Client: Which surface of the target, a DUF2591 domain-containing protein from Betaproteobacteria, does this antibody Fv cover?

Target: MKVAELKGALLDYWAGKTDGKKVFIHACVNGAACSVHDRTQWSESSNYSPSTDWSQGGPITEREGIEMFYITKGDVKLPYACFKGLQYSGPDPLIAAMRCYVASKFGEEVPDE

Starting antibody: VH: QVQLQESGPGLVKPSETLSLTCTVSGFSINYDDWHWVRQAPGKGLEWLGVIYSNGQPNYNTPFTSRLTISVDTSKNQFSLKLSSVTAADTAVYYCAREGHLALDHWGQGTLVTVSS VL: EIVLTQSPDFQSVTPKEKVTITCRASQSVSSLLHWYQQKPDQSPKLLIKHATTLESGIPSRFSGSGSGTDFTLTINSLEAEDAATYYCQQAYSLPLTFGQGTKLEIK

The two are predicted to dock like this:
């Protein structure tokens, strides 16, 4: 699967693997979701959504130094991100940033799940 | 398609070190976590340990002093060394990939017999 | 360490009948419980992950249910190739542990 096409739970999953977290995808009422689980803490799994939750994704972008910006084309501003010489777009800056993050470790493609 | 293959000596003398290698094909070991599980003849499955994609291992408590799991990313392989073996270590040894917290791909298994 | 107790240890079953295997955990594992099938002289094969999710390529006659401490694997219409030993496994805490196994045979 191309990193440029990752979104939702799949993008969150690969972002978590890039960040060294124990992540898994599961079914929920509105489709698929990604969670993180720490087997050392005797606690429940928690939602992992860095591509849609700034409280989770923002710290990753700040720690890594991922640049997020818009490119104006005509009347439209298109979200982009840049990291380690890679550039990706997305429907919003966090998705673009997480795509850059994943590609920085795994390249332009990840295994199909 | 992801495939795992165990290799190593099938016979090990007591007190020596059991050494196995798992060769992974169709998938880079950098993407997931990798486990060793064993099964004594006629018995159930026993988890030995894992090596995470970041190179850190975690071992089942009885094995912490004897077990080493390591990775060679250049060969797409990970390995097991179990020191000071006894007859109780006779088992089929499996390597496995962990995806989504489940062991979704397993090697064929290799029987290791500990005998004089 | 979390102990998983399966029931029954052994069951002889007629083809096309429904089979139910249970797994009880000594403490809650939430939904982080998996089911594996092991045929004679073969490696284990993942059937069900996260208590209820059927693994890709597994026949729809297999299903899983439960959460917390009580889990069930169901084979709705047993086929001859389903003769195997079945293991539950928890992924909630280290060390990872397996149930003792349930052996199914065909009558």
């Amino acid at each position: 699967m191309k990193v440029a096409e990752l979104k939702g739970a799949l993008l969150d999953y690969w972002a978590g693997k890039t960040d060294g977290k124990k992540v898994f995808i599961h079914a929920c009422v509105n489709g698929a979701a990604c969670s993180v689980h720490d087997r050392t803490q005797w606690s429940e799994s928690s939602n992992y959504s860095p591509s849609t939750d700034w409280s989770q994704g923002g710290p990753i972008t700040e720690r890594e130094g991922i640049e997020m910006f818009y490119i104006t084309k005509g009347d439209v501003k298109l979200p982009y991100a840049c990291f380690k010489g890679l550039q990706y777009s997305g429907p919003d800056p966090l998705i673009a940033a997480m795509r850059c993050y994943v590609a920085s470790k795994f390249g332009e493609e990840v295994p199909d799940e | 398609q992801v495939q795992l293959q165990e290799s190593g000596p099938g016979l090990v003398k007591p007190s020596e070190t059991l050494s196995l290698t798992c060769t992974v094909s169709g998938f880079s070991i950098n993407y997931d976590d990798w486990h060793w599980v064993r099964q004594a003849p006629g018995k159930g499955l026993e988890w030995l340990g894992v090596i995470y994609s970041n190179g850190q291992p975690n071992y089942n408590t009885p094995f912490t002093s004897r077990l080493t799991i390591s990775v060679d990313t250049s060969k797409n392989q990970f390995s097991l060394k179990l020191s000071s073996v006894t007859a109780a270590d006779t088992a089929v040894y499996y390597c496995a990939r962990e995806g989504h917290l489940a062991l979704d791909h397993w090697g064929q298994g290799t029987l290791v017999t500990v005998s004089s | 360490e979390i102990v998983l107790t399966q029931s029954p240890d052994f069951q002889s079953v007629t083809p096309k009948e429904k089979v139910t295997i249970t797994c009880r955990a000594s403490q809650s594992v939430s939904s982080l419980l998996h089911w594996y099938q092991q045929k004679p002289d073969q490696s284990p094969k993942l059937l069900i992950k996260h208590a209820t999710t059927l693994e890709s390529g597994i026949p729809s006659r297999f299903s899983g249910s439960g959460s917390g401490t009580d889990f069930t694997l169901t084979i709705n219409s047993l086929e001859a190739e389903d003769a195997a030993t079945y293991y539950c496994q928890q992924a909630y805490s280290l060390p990872l542990t397996f149930g003792q196994g349930t052996k199914l045979e065909i009558k």

Consultant: It covers the strands bearing Phe24 and His37, loops carrying Lys22, Arg39, Trp42 and Pro111, and neighbouring helices. Every structure and effect on binding here is computed, not measured. Numbering is sequential along each chain, and residues without a heavy-chain or light-chain label are the target's. Each design is compared with the baseline, the best so far.

Client: What does light-chain p.Leu94Trp do in CDR-L3?

Consultant: The leucine rests against Arg39. This swap is expected to hurt badly. No reliable binding pose emerges, perhaps because tryptophan is too bulky here.

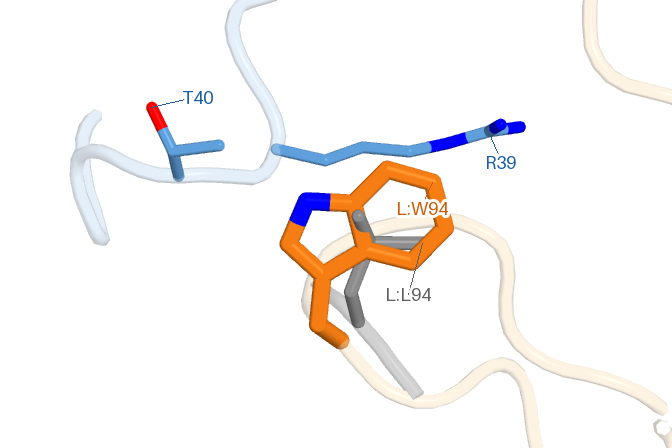
Light-chain p.Leu94Trp is overlaid on the baseline pose, with the old side chain gray, the new orange, and target Arg39 and Thr40 blue. These views use one predicted model apiece and draw its polar contacts as dashes; some don't hold up in repeat predictions, and the text doesn't count them.

Client: And heavy-chain p.Gly99Asp, in CDR-H3?

Consultant: The glycine only grazes Tyr13. Little change is expected, so the baseline stays. The aspartate finds no lasting partner, and the antibody shifts, trading some contacts for others.

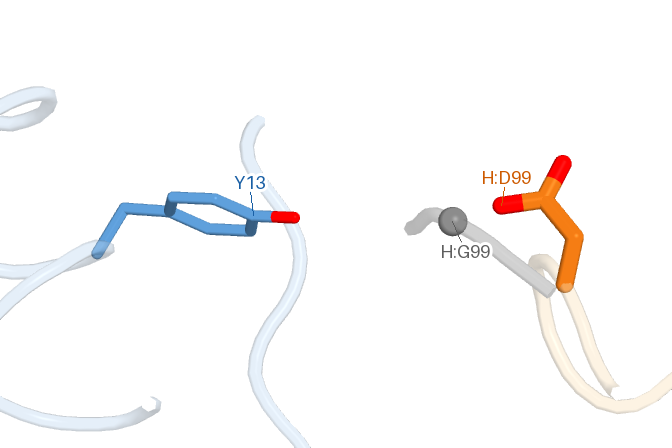
Heavy-chain p.Gly99Asp appears beside Tyr13.

Client: What about heavy-chain p.Leu101Gln, in the same loop?

Consultant: The leucine lies against Lys22 and Phe24, while its backbone hydrogen-bonds to Arg39. Glutamine is expected to hurt severely. The pose becomes uncertain, suggesting that a polar amide suits this greasy contact poorly.

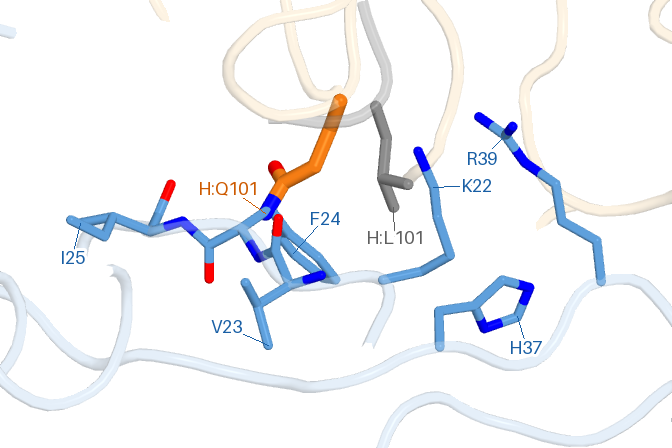
Heavy-chain p.Leu101Gln is overlaid on the baseline pose near Lys22, Phe24 and Arg39.

Client: Suppose heavy-chain p.His100Tyr comes with light-chain p.Ala91Glu?

Consultant: The CDR-H3 histidine nestles against Tyr13, Phe24 and Ile25, hydrogen-bonding to Glu113 and the Ile25 backbone. The CDR-L3 alanine's backbone bonds to Arg39. Together, the swaps are expected to hurt greatly. No convincing complex forms, and neither can be singled out.

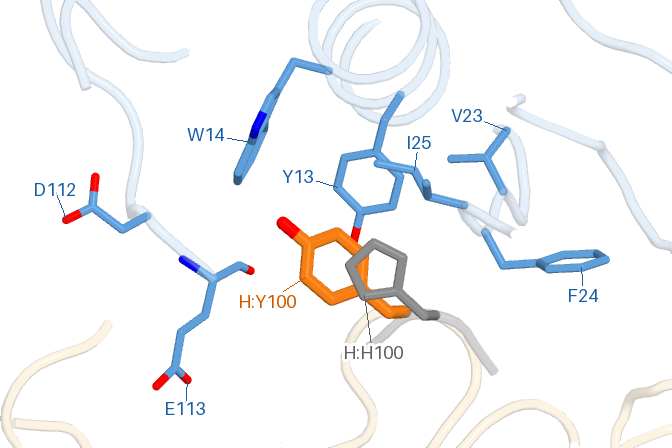
Heavy-chain p.His100Tyr is shown with Tyr13, Phe24, Ile25 and Glu113.

Client: And heavy-chain p.His100Val by itself?

Consultant: Replacing that same histidine is expected to hurt sharply. The antibody has no dependable placement, plausibly because valine offers neither a flat ring nor side-chain hydrogen bonds.

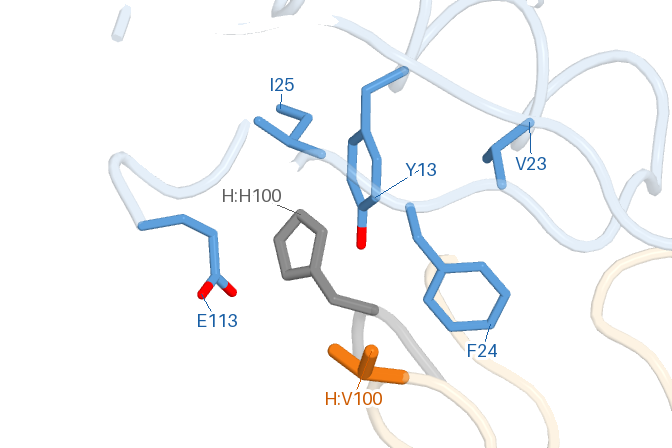
Tyr13, Phe24, Ile25 and Glu113 surround heavy-chain p.His100Val.

Client: How does heavy-chain p.Tyr52Asp fare in CDR-H2?

Consultant: The tyrosine leans on Lys22. This swap is expected to help greatly, and it enters the baseline. Aspartate forms a salt bridge with Lys22, probably suiting its positive charge better than a ring does. Heavy-chain Asp33 gains a bridge to Arg39 and heavy-chain Asn54 a hydrogen bond to Lys105. Meanwhile, heavy-chain Glu98 releases Lys22, and two backbone bonds to Arg39 disappear.

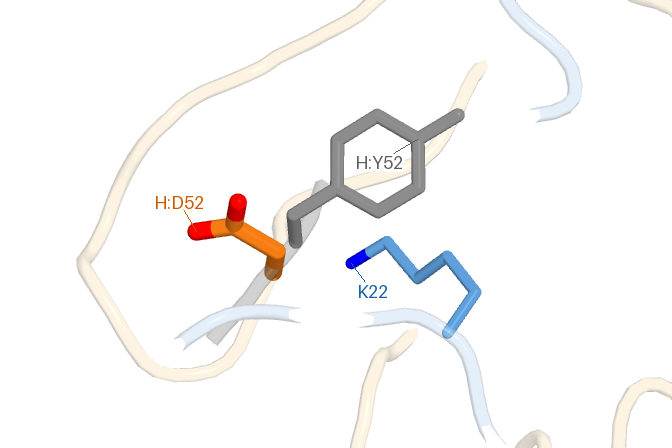
Heavy-chain p.Tyr52Asp is drawn with Lys22.

Client: What if heavy-chain p.Leu101Ile accompanies light-chain p.Leu32Val, in CDR-L1?

Consultant: Both leucines touch Phe24; the first also meets Lys22, the second His37. The pair is expected to hurt considerably. Isoleucine keeps its partners and adds Val23, but valine merely brushes His37 and Ser45, and the recent bonds to Lys22 and Lys105 vanish. Looser packing may contribute, though the two effects are not separated.

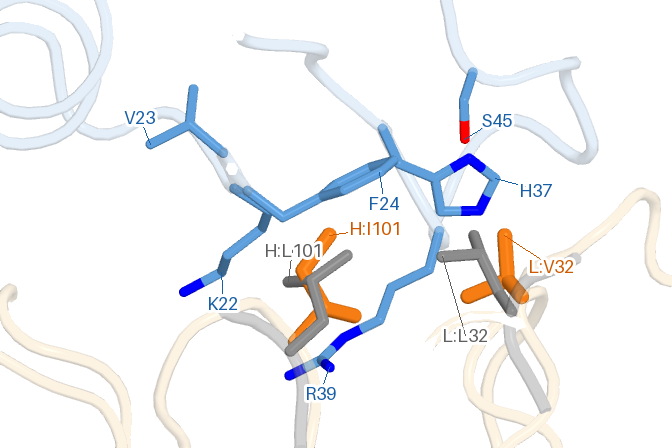
Heavy-chain p.Leu101Ile and light-chain p.Leu32Val appear with Lys22, Phe24 and His37.

Client: What comes of light-chain p.Ala91Ser?

Consultant: The alanine now only skims His37 and Arg39. The swap is expected to be neutral and is not kept. Serine is equally peripheral, while Lys22 switches from heavy-chain Asp52 to heavy-chain Glu98.

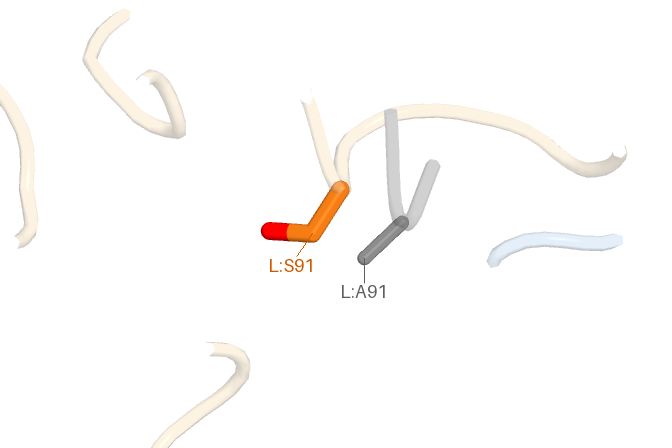
Light-chain p.Ala91Ser has no target residue near enough to draw.

Client: And light-chain p.Leu94Phe?

Consultant: In this baseline, the leucine holds Arg39 through packing and a hydrogen bond between backbones. Phenylalanine is expected to hurt. Both contacts survive and Arg39 gains other light-chain partners, but its bridge to heavy-chain Asp33 breaks. As with tryptophan, a bulky ring may disturb the arginine's surroundings.

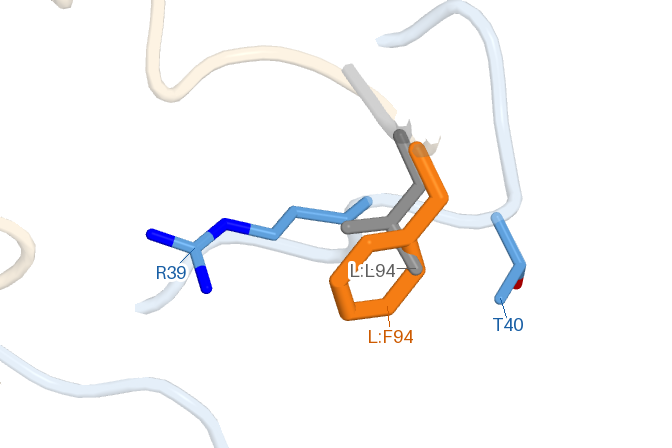
Light-chain p.Leu94Phe sits beside Arg39 and Thr40.

Client: How about heavy-chain p.His100Pro?

Consultant: The histidine still contacts Tyr13 and Phe24 and bonds to the Ile25 backbone. Expect this to hurt badly. Proline makes only glancing contacts, and heavy-chain Asp52 loses Lys22. Proline cannot donate a hydrogen bond and may also distort the loop.

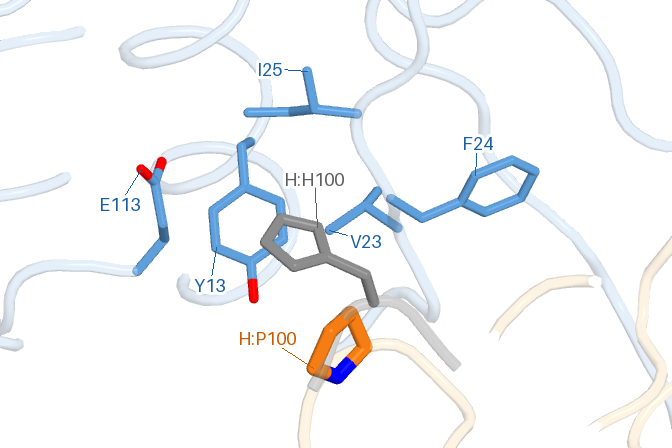
Heavy-chain p.His100Pro is pictured with Tyr13, Phe24 and Ile25.

Client: Does light-chain p.Ser93Arg matter?

Consultant: This CDR-L3 serine lies against Trp42. No real difference is expected, so serine stays. Arginine makes the same contact, apparently with no partner for its charge.

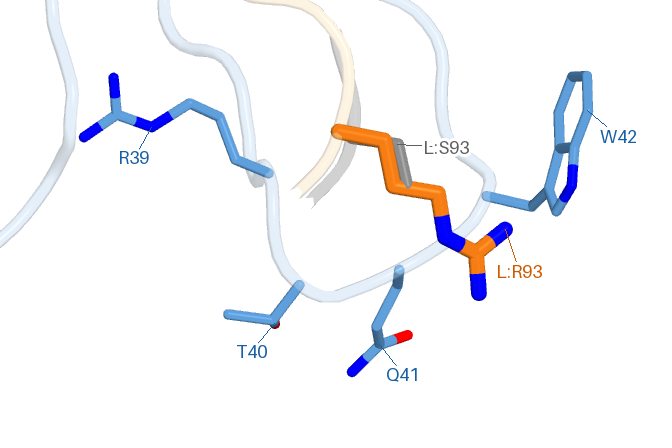
Light-chain p.Ser93Arg appears along the stretch from Arg39 to Trp42.

Client: What happens with light-chain p.Leu32Thr?

Consultant: The leucine spans Phe24 and His37, and this replacement is expected to hurt. Threonine holds no stable contact, and heavy-chain Leu101 slips off Lys22. The shorter, more polar side chain probably cannot cover the two rings.

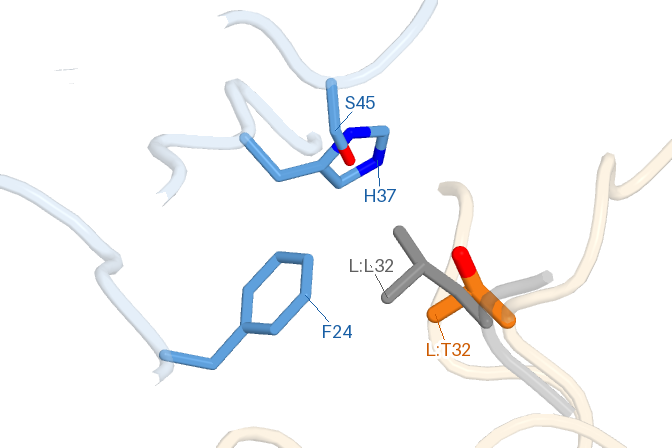
Light-chain p.Leu32Thr is shown with Phe24, His37 and Ser45.

Client: And nearby light-chain p.Ser30Arg?

Consultant: The serine just reaches Glu44. Arginine is expected to hurt, even though it forms a salt bridge with Glu44. The contacts do not explain this result.

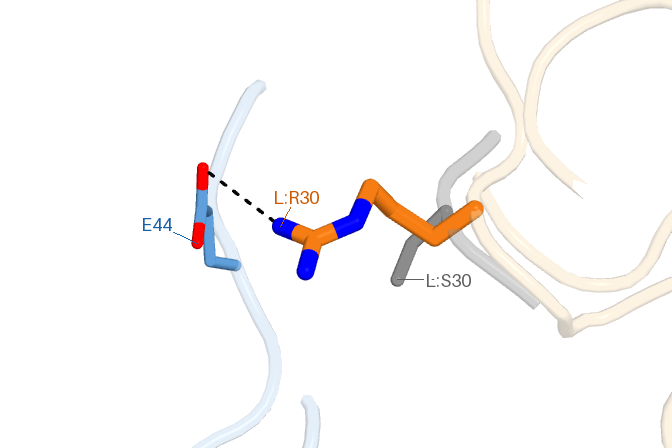
Light-chain p.Ser30Arg is drawn beside Glu44.

Client: What of heavy-chain p.Phe27Met, in CDR-H1?

Consultant: The ring sits on Pro111. Methionine is expected neither to help nor to hurt, leaving the baseline unchanged. It scarcely meets Pro111, so close packing here may be dispensable.

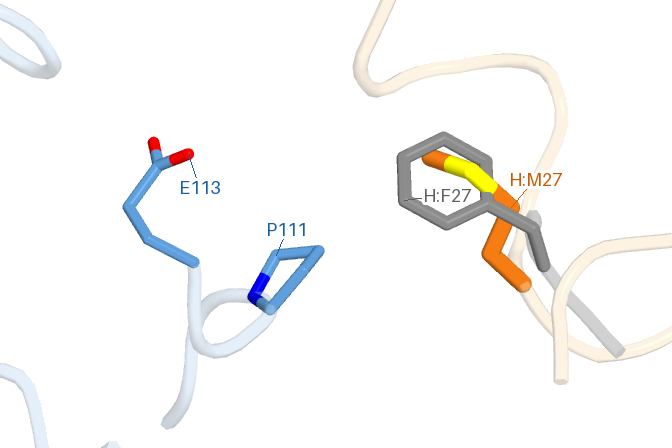
Heavy-chain p.Phe27Met appears near Pro111 and Glu113.

Client: Suppose heavy-chain p.Asn30Arg is combined with light-chain p.Ala91Ser?

Consultant: The CDR-H1 asparagine grazes Phe106, as the alanine does His37 and Arg39. The combination is expected to help, and both swaps join the baseline. Arginine lies along Phe106 and hydrogen-bonds to the Lys105 and Phe106 backbones. Serine stays peripheral, and Lys22 again switches to heavy-chain Glu98. Since the serine swap alone looks neutral, arginine's longer reach probably supplies the gain.

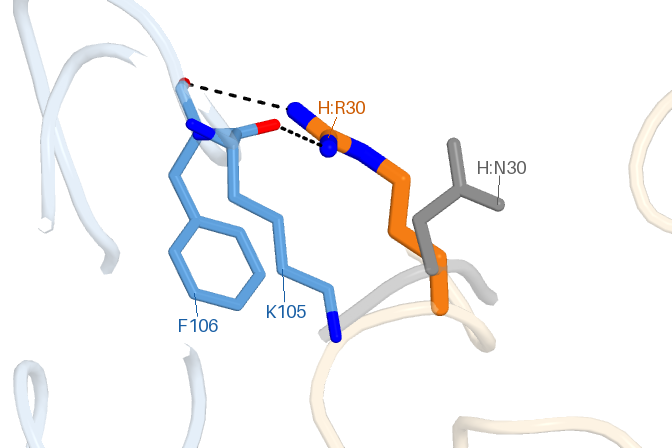
Heavy-chain p.Asn30Arg is shown with Lys105 and Phe106.

Client: How does light-chain p.Leu32Ile compare?

Consultant: The leucine still touches Phe24 and His37. Its isomer is expected to hurt severely. Isoleucine keeps His37 but misses Phe24, as valine and threonine do. All three branch next to the backbone, which suggests that shape matters beyond greasiness.

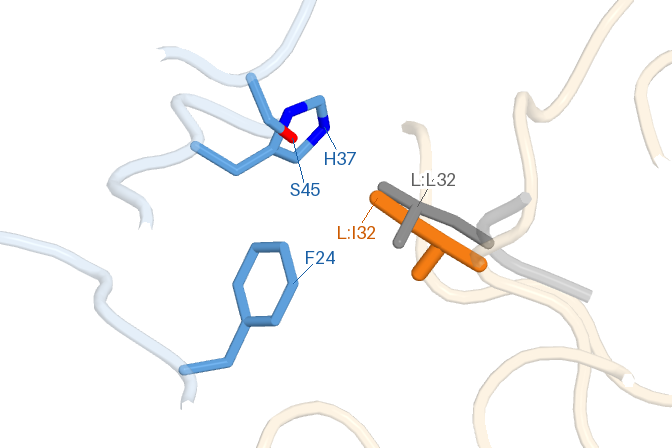
Phe24, His37 and Ser45 accompany light-chain p.Leu32Ile.

Client: And heavy-chain p.His100Leu?

Consultant: The histidine retains its place against Tyr13, Phe24 and Ile25. Leucine is expected to hurt greatly. No trustworthy pose remains, so hydrophobic bulk apparently cannot replace this hydrogen-bonding ring.

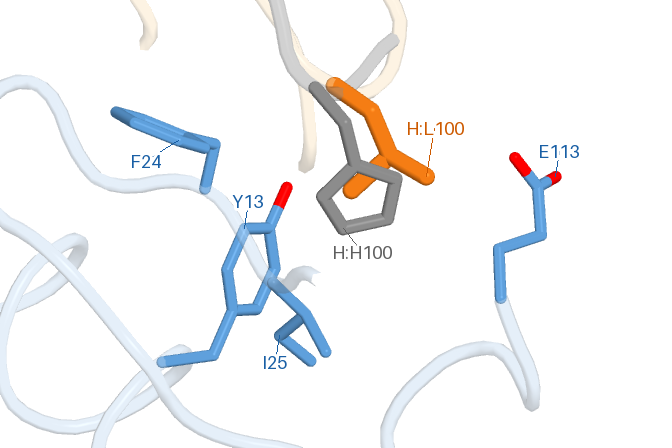
Heavy-chain p.His100Leu appears among Tyr13, Phe24, Ile25 and Glu113.

Client: What does heavy-chain p.Gly99Lys do?

Consultant: The glycine now has no consistent partner. Lysine is expected to help, and it is kept. It only brushes Tyr13 and Glu113, while heavy-chain Arg30 loses its hold on Lys105 and Phe106. Attraction to Glu113 is possible, but aspartate here shows no matching penalty in the starting antibody, and the contacts leave the gain largely unexplained.

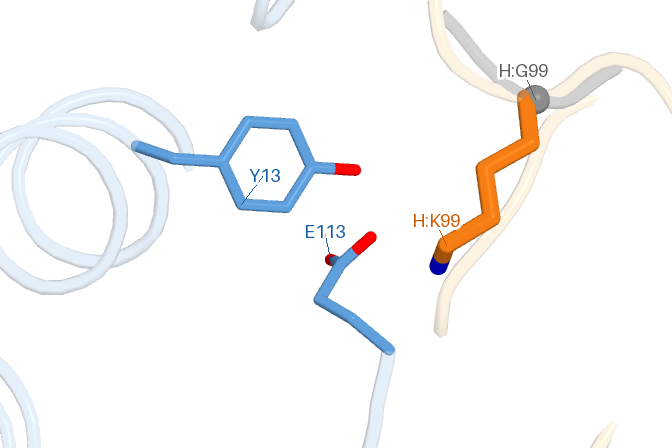
Heavy-chain p.Gly99Lys is pictured with Tyr13 and Glu113.

Client: Which design comes out best overall?

Consultant: The one carrying heavy-chain p.Asn30Arg, p.Tyr52Asp and p.Gly99Lys with light-chain p.Ala91Ser. It is predicted to bind far better than the start, with a confidently modelled interface.

Its sequence: VH: QVQLQESGPGLVKPSETLSLTCTVSGFSIRYDDWHWVRQAPGKGLEWLGVIDSNGQPNYNTPFTSRLTISVDTSKNQFSLKLSSVTAADTAVYYCAREKHLALDHWGQGTLVTVSS VL: EIVLTQSPDFQSVTPKEKVTITCRASQSVSSLLHWYQQKPDQSPKLLIKHATTLESGIPSRFSGSGSGTDFTLTINSLEAEDAATYYCQQSYSLPLTFGQGTKLEIK

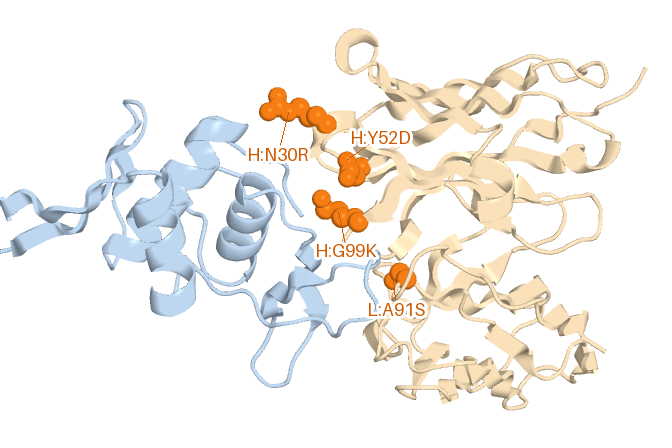
The whole final complex shows the target pale blue, the antibody pale orange and the changed side chains as orange spheres.

Client: So what does this target want from a binder?

Consultant: The predictions favor acidic side chains facing Lys22 and Arg39: heavy-chain Asp52 above all, alongside heavy-chain Asp33 and Glu98. Around Phe24 and Ile25, they favor the hydrogen-bonding ring of heavy-chain His100 and leucines at heavy-chain 101 and light-chain 32, with another leucine at light-chain 94 against Arg39. Heavy-chain Tyr31 and light-chain Tyr92 add aromatic packing, though no swap tests them.

Long, positive side chains are favored at heavy-chain 30 and 99, for less certain reasons. The predictions argue against replacing heavy-chain His100, and against glutamine at heavy-chain 101, beta-branched residues at light-chain 32, aromatic rings at light-chain 94, and arginine at light-chain 30, despite its salt bridge.